Interviewer: The target is a secreted protein with the sequence MPFRRLLTTALASTALALTSVGAVTVTATPAAAAPCGFYETSSDAYYNHCTSDGSRVVIHVRVALAPDYERCVGPGVTWLGSDEKIQGAHYVGRTC

The starting minibinder is DDDDRNRLRFKGKGKASNDEEVDVEVEVDLKNPDRARVRIKGDSPRFASWREFSNASAEILSDGTLRVRGKYDDDRKFTIIFDQDGHVSLQ

Modelled complex:
Amino acid sequence: MPFRRLLTTALASTALALTSVGAVTVTATPAAAAPCGFYETSSDAYYNHCTSDGSRVVIHVRVALAPDYERCVGPGVTWLGSDEKIQGAHYVGRTC
Amino acid sequence: DDDDRNRLRFKGKGKASNDEEVDVEVEVDLKNPDRARVRIKGDSPRFASWREFSNASAEILSDGTLRVRGKYDDDRKFTIIFDQDGHVSLQ
């Protein structure tokens, strides 16, 4: 009785070590990907300017125990300062 | 540790479907996105002070918007969107 079963399926499984499916978006970008707008971690505050046209926008930054200020930010995530200092930030409705 | 860089807090202003102005804060550990904590404050009696809701589901969508789904109680649900400008809608 020759081979009853040949292992003809092993190769497809190797491609399924694909970290690609669920892990790609979540684990691959824990620090790099962020939702749009203001967010903070336990230590730092950020503004993520989501744009498809490369615009720069003015945001109003709220600061603890100091004057608020406005700044021009480009596409993507900008570090604003420590979580302790930065209270929030929002788009003011104009480009820069 | 659950205390690392995956813990995020989002803050935004916007409107509920009845045009009530609201402030929304969402805290979530991205490793446990179905255990988000949501705080809502507005100007109506139901939101006159900060109200907190646990075990909300937070999802970052492919366009960068944040969708948060939760319950006011056993029978009533809410959906919060932080749009691409970071502005809030509460439905």

Designer: All structures and effects on binding here are a model's predictions, plausible but unmeasured.

Interviewer: The first variant has R7S and L8E. Binder R7 grazes target E40, T41 and S42, while L8 rests against Y39. What happens?

Designer: It ranks far worse, and the model cannot place it reliably. Putting a charge where leucine meets an aromatic ring may be costly, though R7S could contribute.

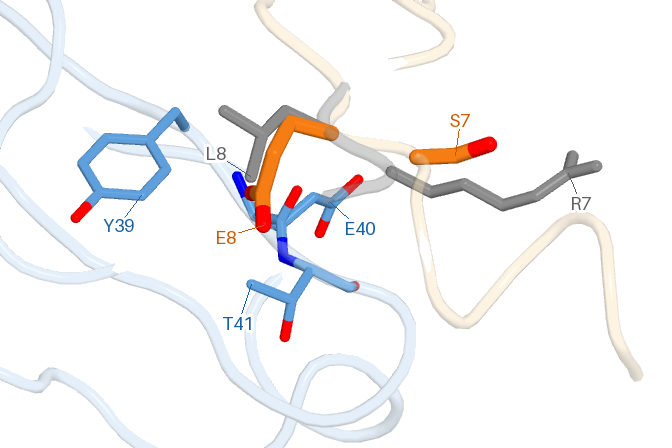
L8E and R7S overlaid on the earlier pose near target Y39, E40 and T41, with old side chains gray, new ones orange and target residues blue. Throughout, dashed lines are the polar contacts of just the one model drawn; the text counts only contacts that most of the models share.

Interviewer: Next come R9H, K11Q, G64V and D85E. R9 pairs backbones with target E40 and forms salt bridges to target E40 and D83. K11 contacts target F38, E40 and Q87, G64 pairs backbones with C36, and D85 meets Y91.

Designer: Predicted binding is far weaker, with no trustworthy pose. Removing both positive charges beside target E40 is a plausible cause.

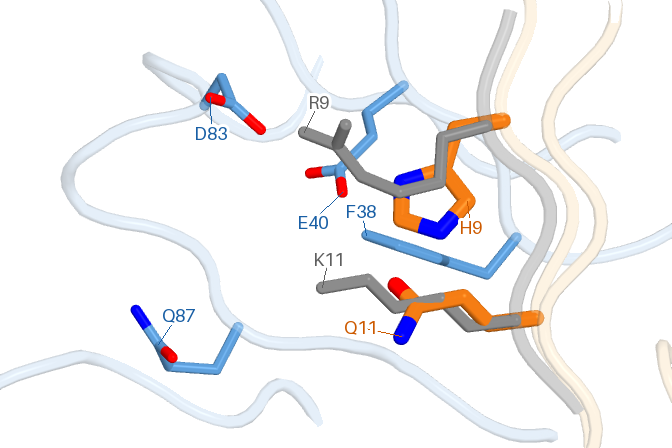
R9H and K11Q overlaid near target F38, E40, D83 and Q87.

Interviewer: What about R5M, R9K, K11Q and G64N? Of these positions, only binder R5 lacks a steady contact.

Designer: This ranks worse. K9 keeps the salt bridge to target E40 but not D83, and Q11 retains only F38. N64 preserves its backbone bond and M5 brushes T41, so I suspect the lost polar contacts.

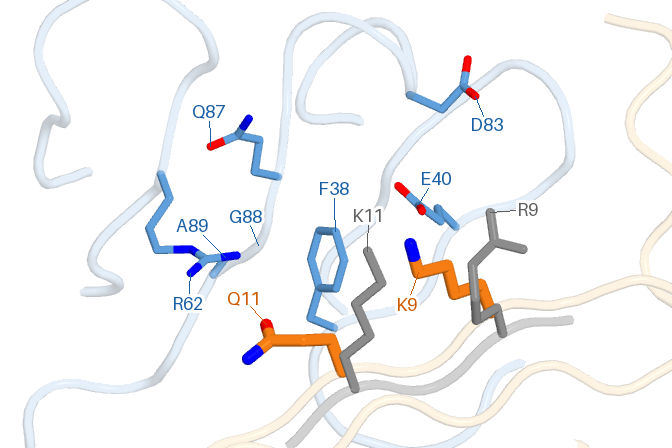
R9K and K11Q near target F38, E40, D83 and Q87.

Interviewer: Now N6D, L8V, Q84A and D85S. N6 has no steady partner, while L8, Q84 and D85 lean on target Y39, C36 and Y91, respectively.

Designer: It underperforms in silico, and the pose shifts. V8 still meets Y39, and S85 keeps Y91 while bonding through its backbone to Y47. A84 only skims C36 and C50, so smaller side chains may loosen the fit.

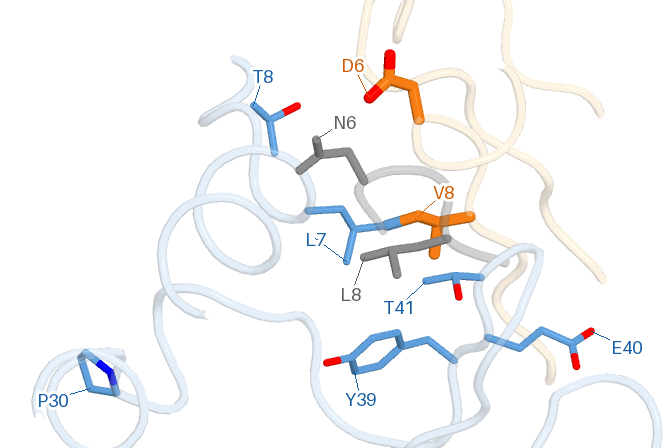
L8V and N6D near target Y39, E40 and T41.

Interviewer: And R7Q, R9Q, K11Y and I60Y? The first three lie near target E40, and I60 sits against P35.

Designer: Predicted affinity decreases sharply, and no reliable complex emerges. Both salt bridge partners of E40 are gone, and tyrosine might also crowd P35.

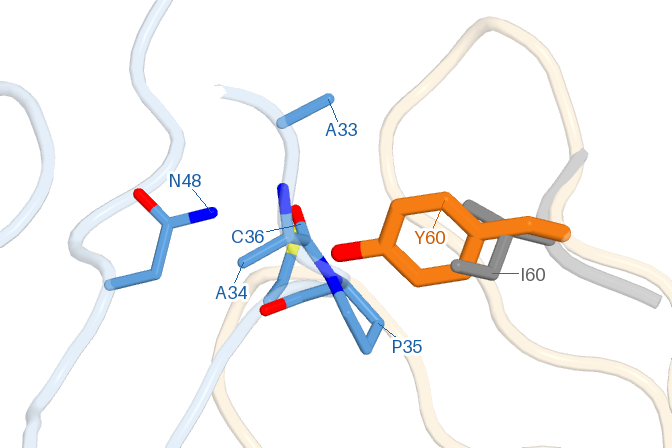
I60Y overlaid near target A34, P35 and C36.

Interviewer: Take F10L and D85H. F10, in the binder's first strand, contacts target P35 and Y39, and loop residue D85 contacts Y91.

Designer: This outperforms the start in silico and becomes the template. L10 keeps only P35, while H85 keeps Y91 and adds a backbone hydrogen bond to Y47. Binder L8 now reaches P35, and D4 bonds to S42. Leucine may let the strand settle, or histidine may suit the tyrosines, but their effects are inseparable here.

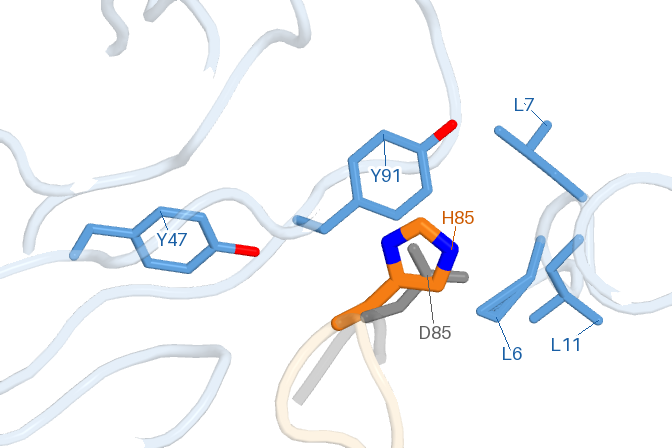
D85H near target Y47 and Y91, with the old binder overlaid on the new pose.

Interviewer: Then N32D and Q84K? N32 has no steady contact, and Q84 now only brushes target C36, G37 and C50.

Designer: Predicted binding is about the same, so the template stays. K84 settles against C50 without evident benefit, and D32 finds no partner.

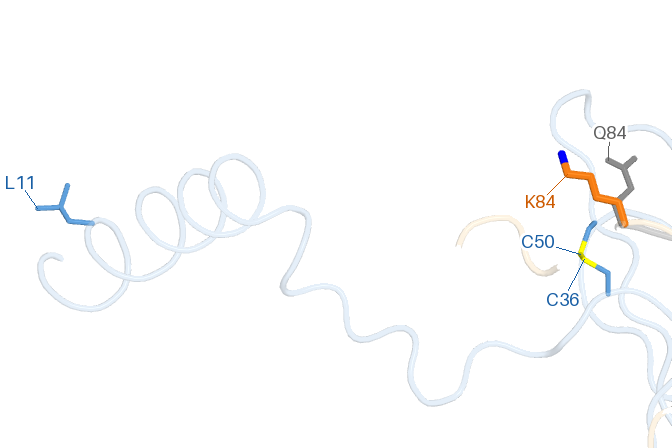
Q84K near target C36 and C50.

Interviewer: How about R5A, N6G, R7M and R9H? The first three touch the target lightly, and R9 forms a salt bridge with its E40.

Designer: That is expected to be a much weaker binder. H9 keeps the backbone pairing but loses the bridge, and K11 loses its bond to target Q87. Mostly neutral histidine is probably a poor substitute for arginine, and glycine may destabilize the binder's first helix.

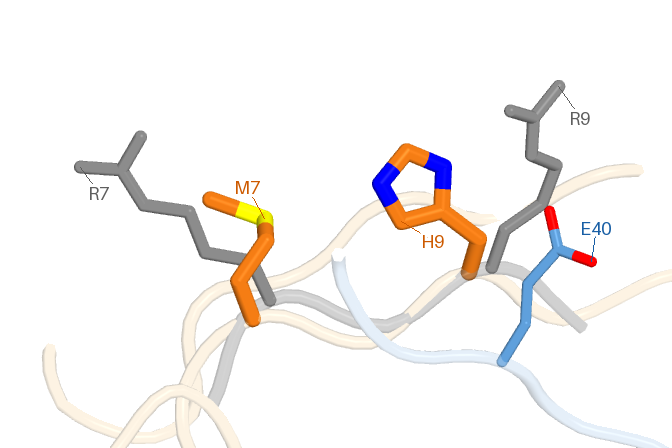
R9H and R7M near target E40.

Interviewer: Consider Q84P and H85S, in the loop where Q84 skims target C36 and H85 engages Y47 and Y91.

Designer: They rank far worse. S85 merely grazes Y47, and K11 loses its Q87 bond. Serine made the Y47 bond earlier, so neighboring proline may be distorting the loop.

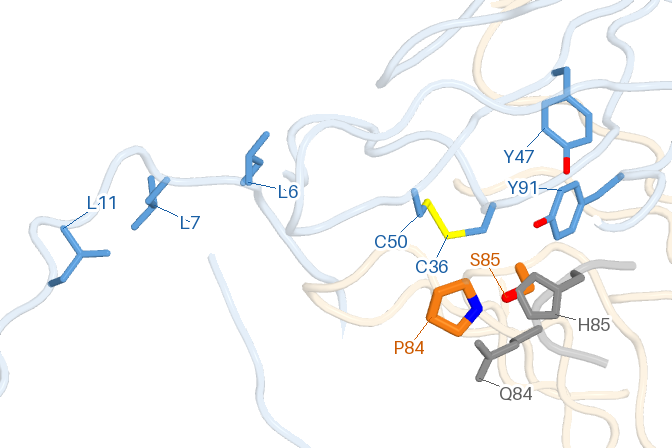
H85S and Q84P near target C36, Y47, C50 and Y91.

Interviewer: What do K15Q and G86N do? K15 has no steady partner, and G86 lies lightly against target C36 and G37.

Designer: Predicted affinity decreases. N86 contacts G37 and bonds to F38's backbone, and L10 reaches Y39. However, R9 no longer nestles against E40, and K11 loses its F38 contact and E40 bridge. The added side chain may displace the first strand.

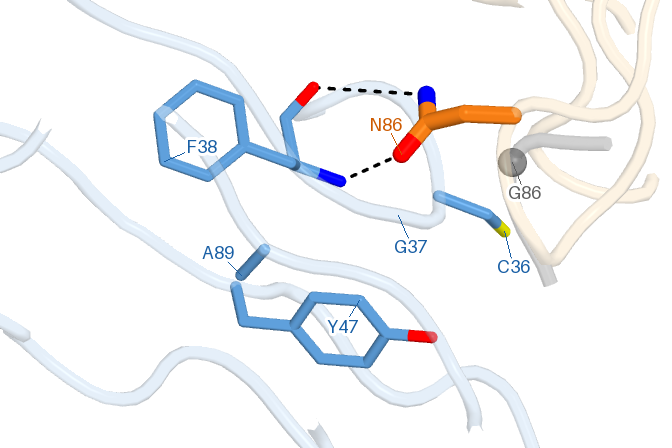
G86N near target C36, G37 and F38.

Interviewer: Next are D4Y and R7Y. D4 hydrogen bonds to target S42, and R7 grazes E40 through S42.

Designer: The variant underperforms badly in silico. Y7 lies against T41 and S42, but Y4 has no steady contact. Aromatic bulk seems a poor exchange for hydrogen bonding at this polar loop.

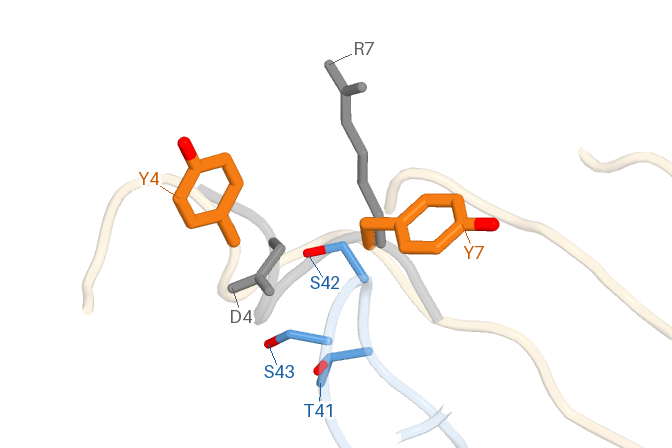
D4Y and R7Y near target T41, S42 and S43.

Interviewer: And R7Q, R9K, G64Y and Q84L? The arginines adjoin target E40, G64 pairs backbones with C36, and Q84 brushes C36.

Designer: It ranks far worse, without a dependable pose. K9 allowed a pose earlier, so I suspect tyrosine obstructs the close approach at position 64, though nothing isolates it.

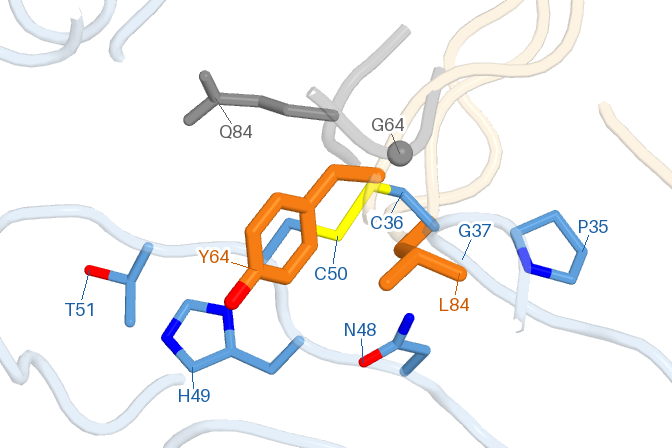
Q84L and G64Y overlaid near target P35, C36 and C50.

Interviewer: Now R9K, K11S, I60L and D83L. R9 and K11 bridge to target E40, I60 currently meets A33, and binder D83 skims C36.

Designer: Predicted binding is weaker. L60 spreads across target A33 to P35 and Q84 engages C50, but both E40 bridges disappear, S11 hardly reaches F38, and binder D4 nears the like-charged D44. The added contacts apparently cannot offset these electrostatic costs.

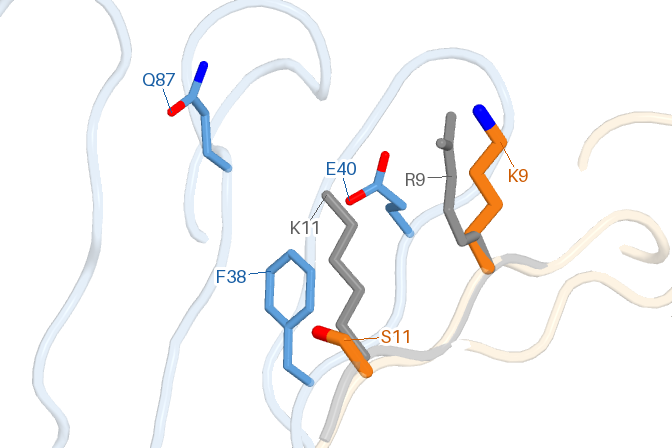
R9K and K11S near target F38, E40 and Q87.

Interviewer: What of E52Q and H87E? Binder E52 has no steady contact, and H87 just brushes target Y91.

Designer: This ranks better and becomes the template. Q52 still lacks a partner and E87 still brushes Y91, so the contacts do not explain the gain.

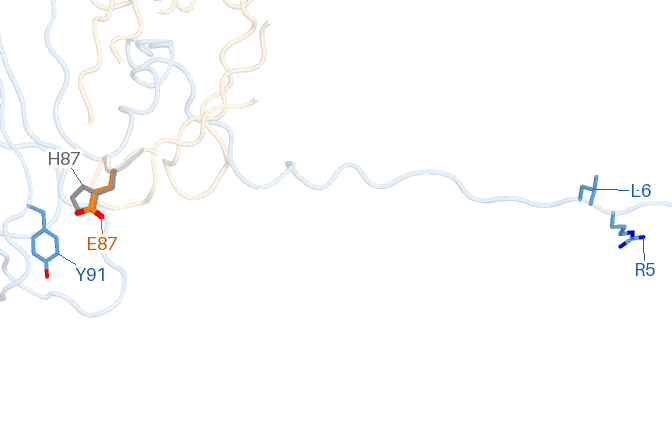
H87E near target R5, L6 and Y91.

Interviewer: Then V22I, L61R, D73E and Q84K? Only Q84 touches the target, lightly, around C36 and C50.

Designer: Predicted affinity increases, and all four replacements join the template. K84 rests against C50, K11 pairs backbones with F38, and K13 reaches H90. Q84K brought no gain alongside N32D, so the other replacements or the changed background may matter, perhaps by adjusting the fold.

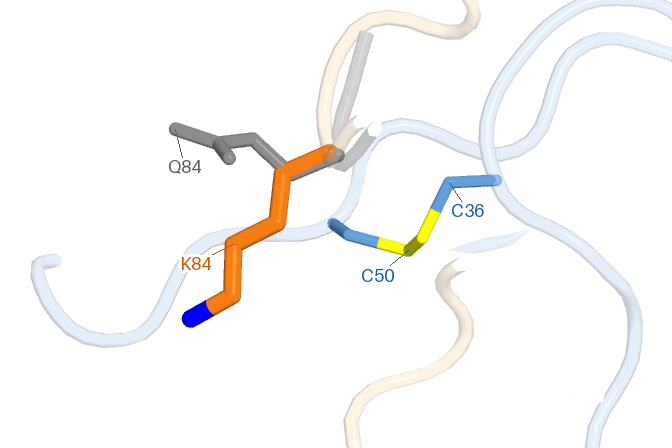
Q84K near target C36 and C50.

Interviewer: How do D2Q and L8G fare? D2 has no steady partner, while L8 covers target P35 and Y39.

Designer: Expect a far weaker binder. G8 loses both contacts and only grazes E40, and D4 loses its S42 bond. Glycine probably leaves the hydrophobic patch uncovered and loosens the strand.

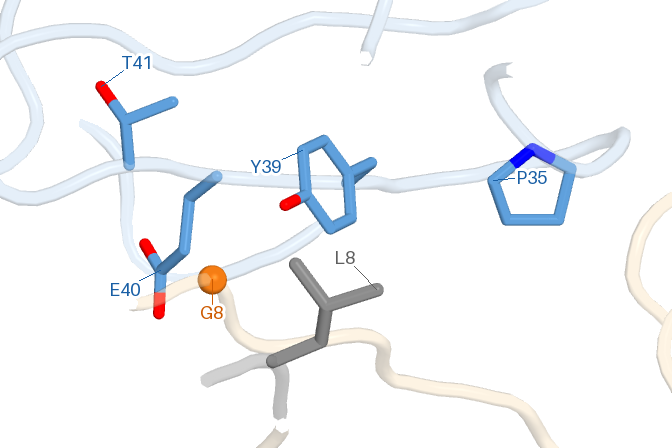
L8G near target P35, Y39 and E40.

Interviewer: Take L10F, I60R, D83M and K84L. L10 and I60 meet target P35, binder D83 skims C36, and K84 meets C50.

Designer: It ranks far worse, and its placement is uncertain. Phenylalanine was accommodated at the start, so arginine's charge beside nonpolar P35 is a likelier suspect, though unproven.

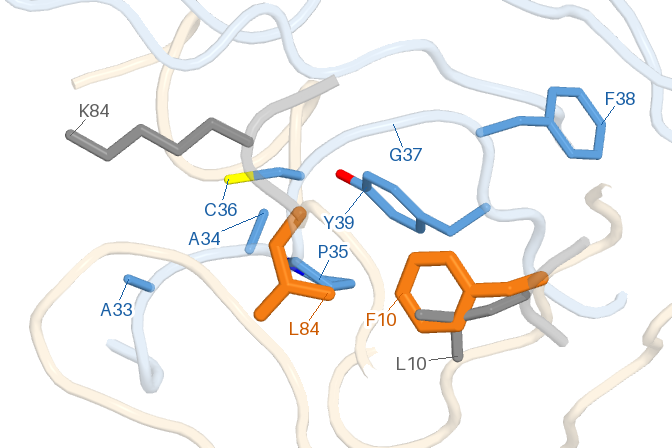
L10F and K84L overlaid near target P35, C36 and Y39.

Interviewer: And L8V, K84P, H85S and E87K? L8 covers target P35 and Y39, K84 meets C50, H85 engages Y47 and Y91, and E87 brushes Y91.

Designer: Predicted binding is much weaker. V8 loses P35, P84 only skims its neighbors, S85 keeps Y47 but loses Y91, and K87 has no steady partner. K13 also leaves H90. These scattered losses probably add up.

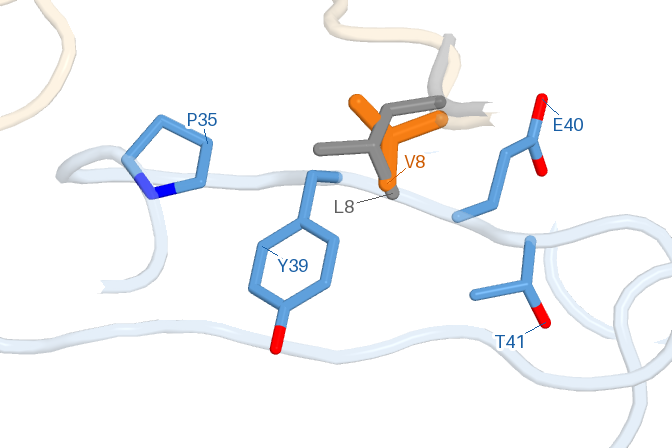
L8V near target P35 and Y39.

Interviewer: Which design is best overall?

Designer: The template carrying F10L, V22I, E52Q, L61R, D73E, Q84K, D85H and H87E ranks far better than the start, with a confidently predicted interface. Its sequence is DDDDRNRLRLKGKGKASNDEEIDVEVEVDLKNPDRARVRIKGDSPRFASWRQFSNASAEIRSDGTLRVRGKYEDDRKFTIIFDKHGEVSLQ

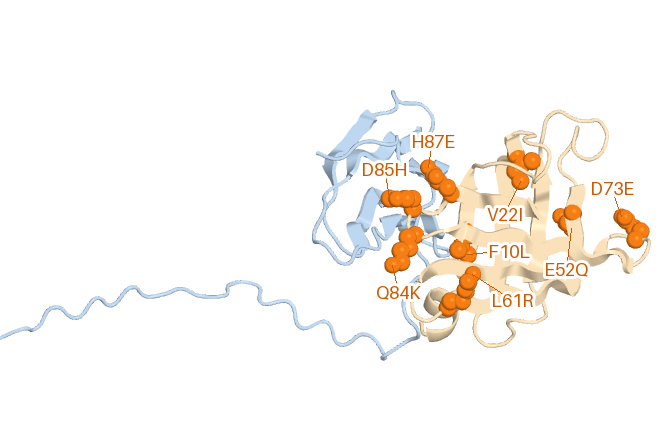
The final complex, with the target pale blue, the binder pale orange and changed side chains as orange spheres.

Interviewer: So what does this target want?

Designer: The predictions favor a binder strand pairing with target F38 and E40, with R9 and K11 supplying positive charge to E40. They favor aliphatic side chains at binder positions 8, 10 and 60 around target P35, with L8 also covering Y39. At the edges, binder D4 bonds to S42 and S43, K13 meets H90, K84 meets C50, and H85 engages Y47 and Y91. Glycines at 64 and 86 seem to allow a close approach around target C36.

They disfavor removing the positive charges at 9 and 11, shrinking or charging L8, bulk at 4, 60 or 64, and proline at 84. Since every variant combines replacements, these preferences remain inferences.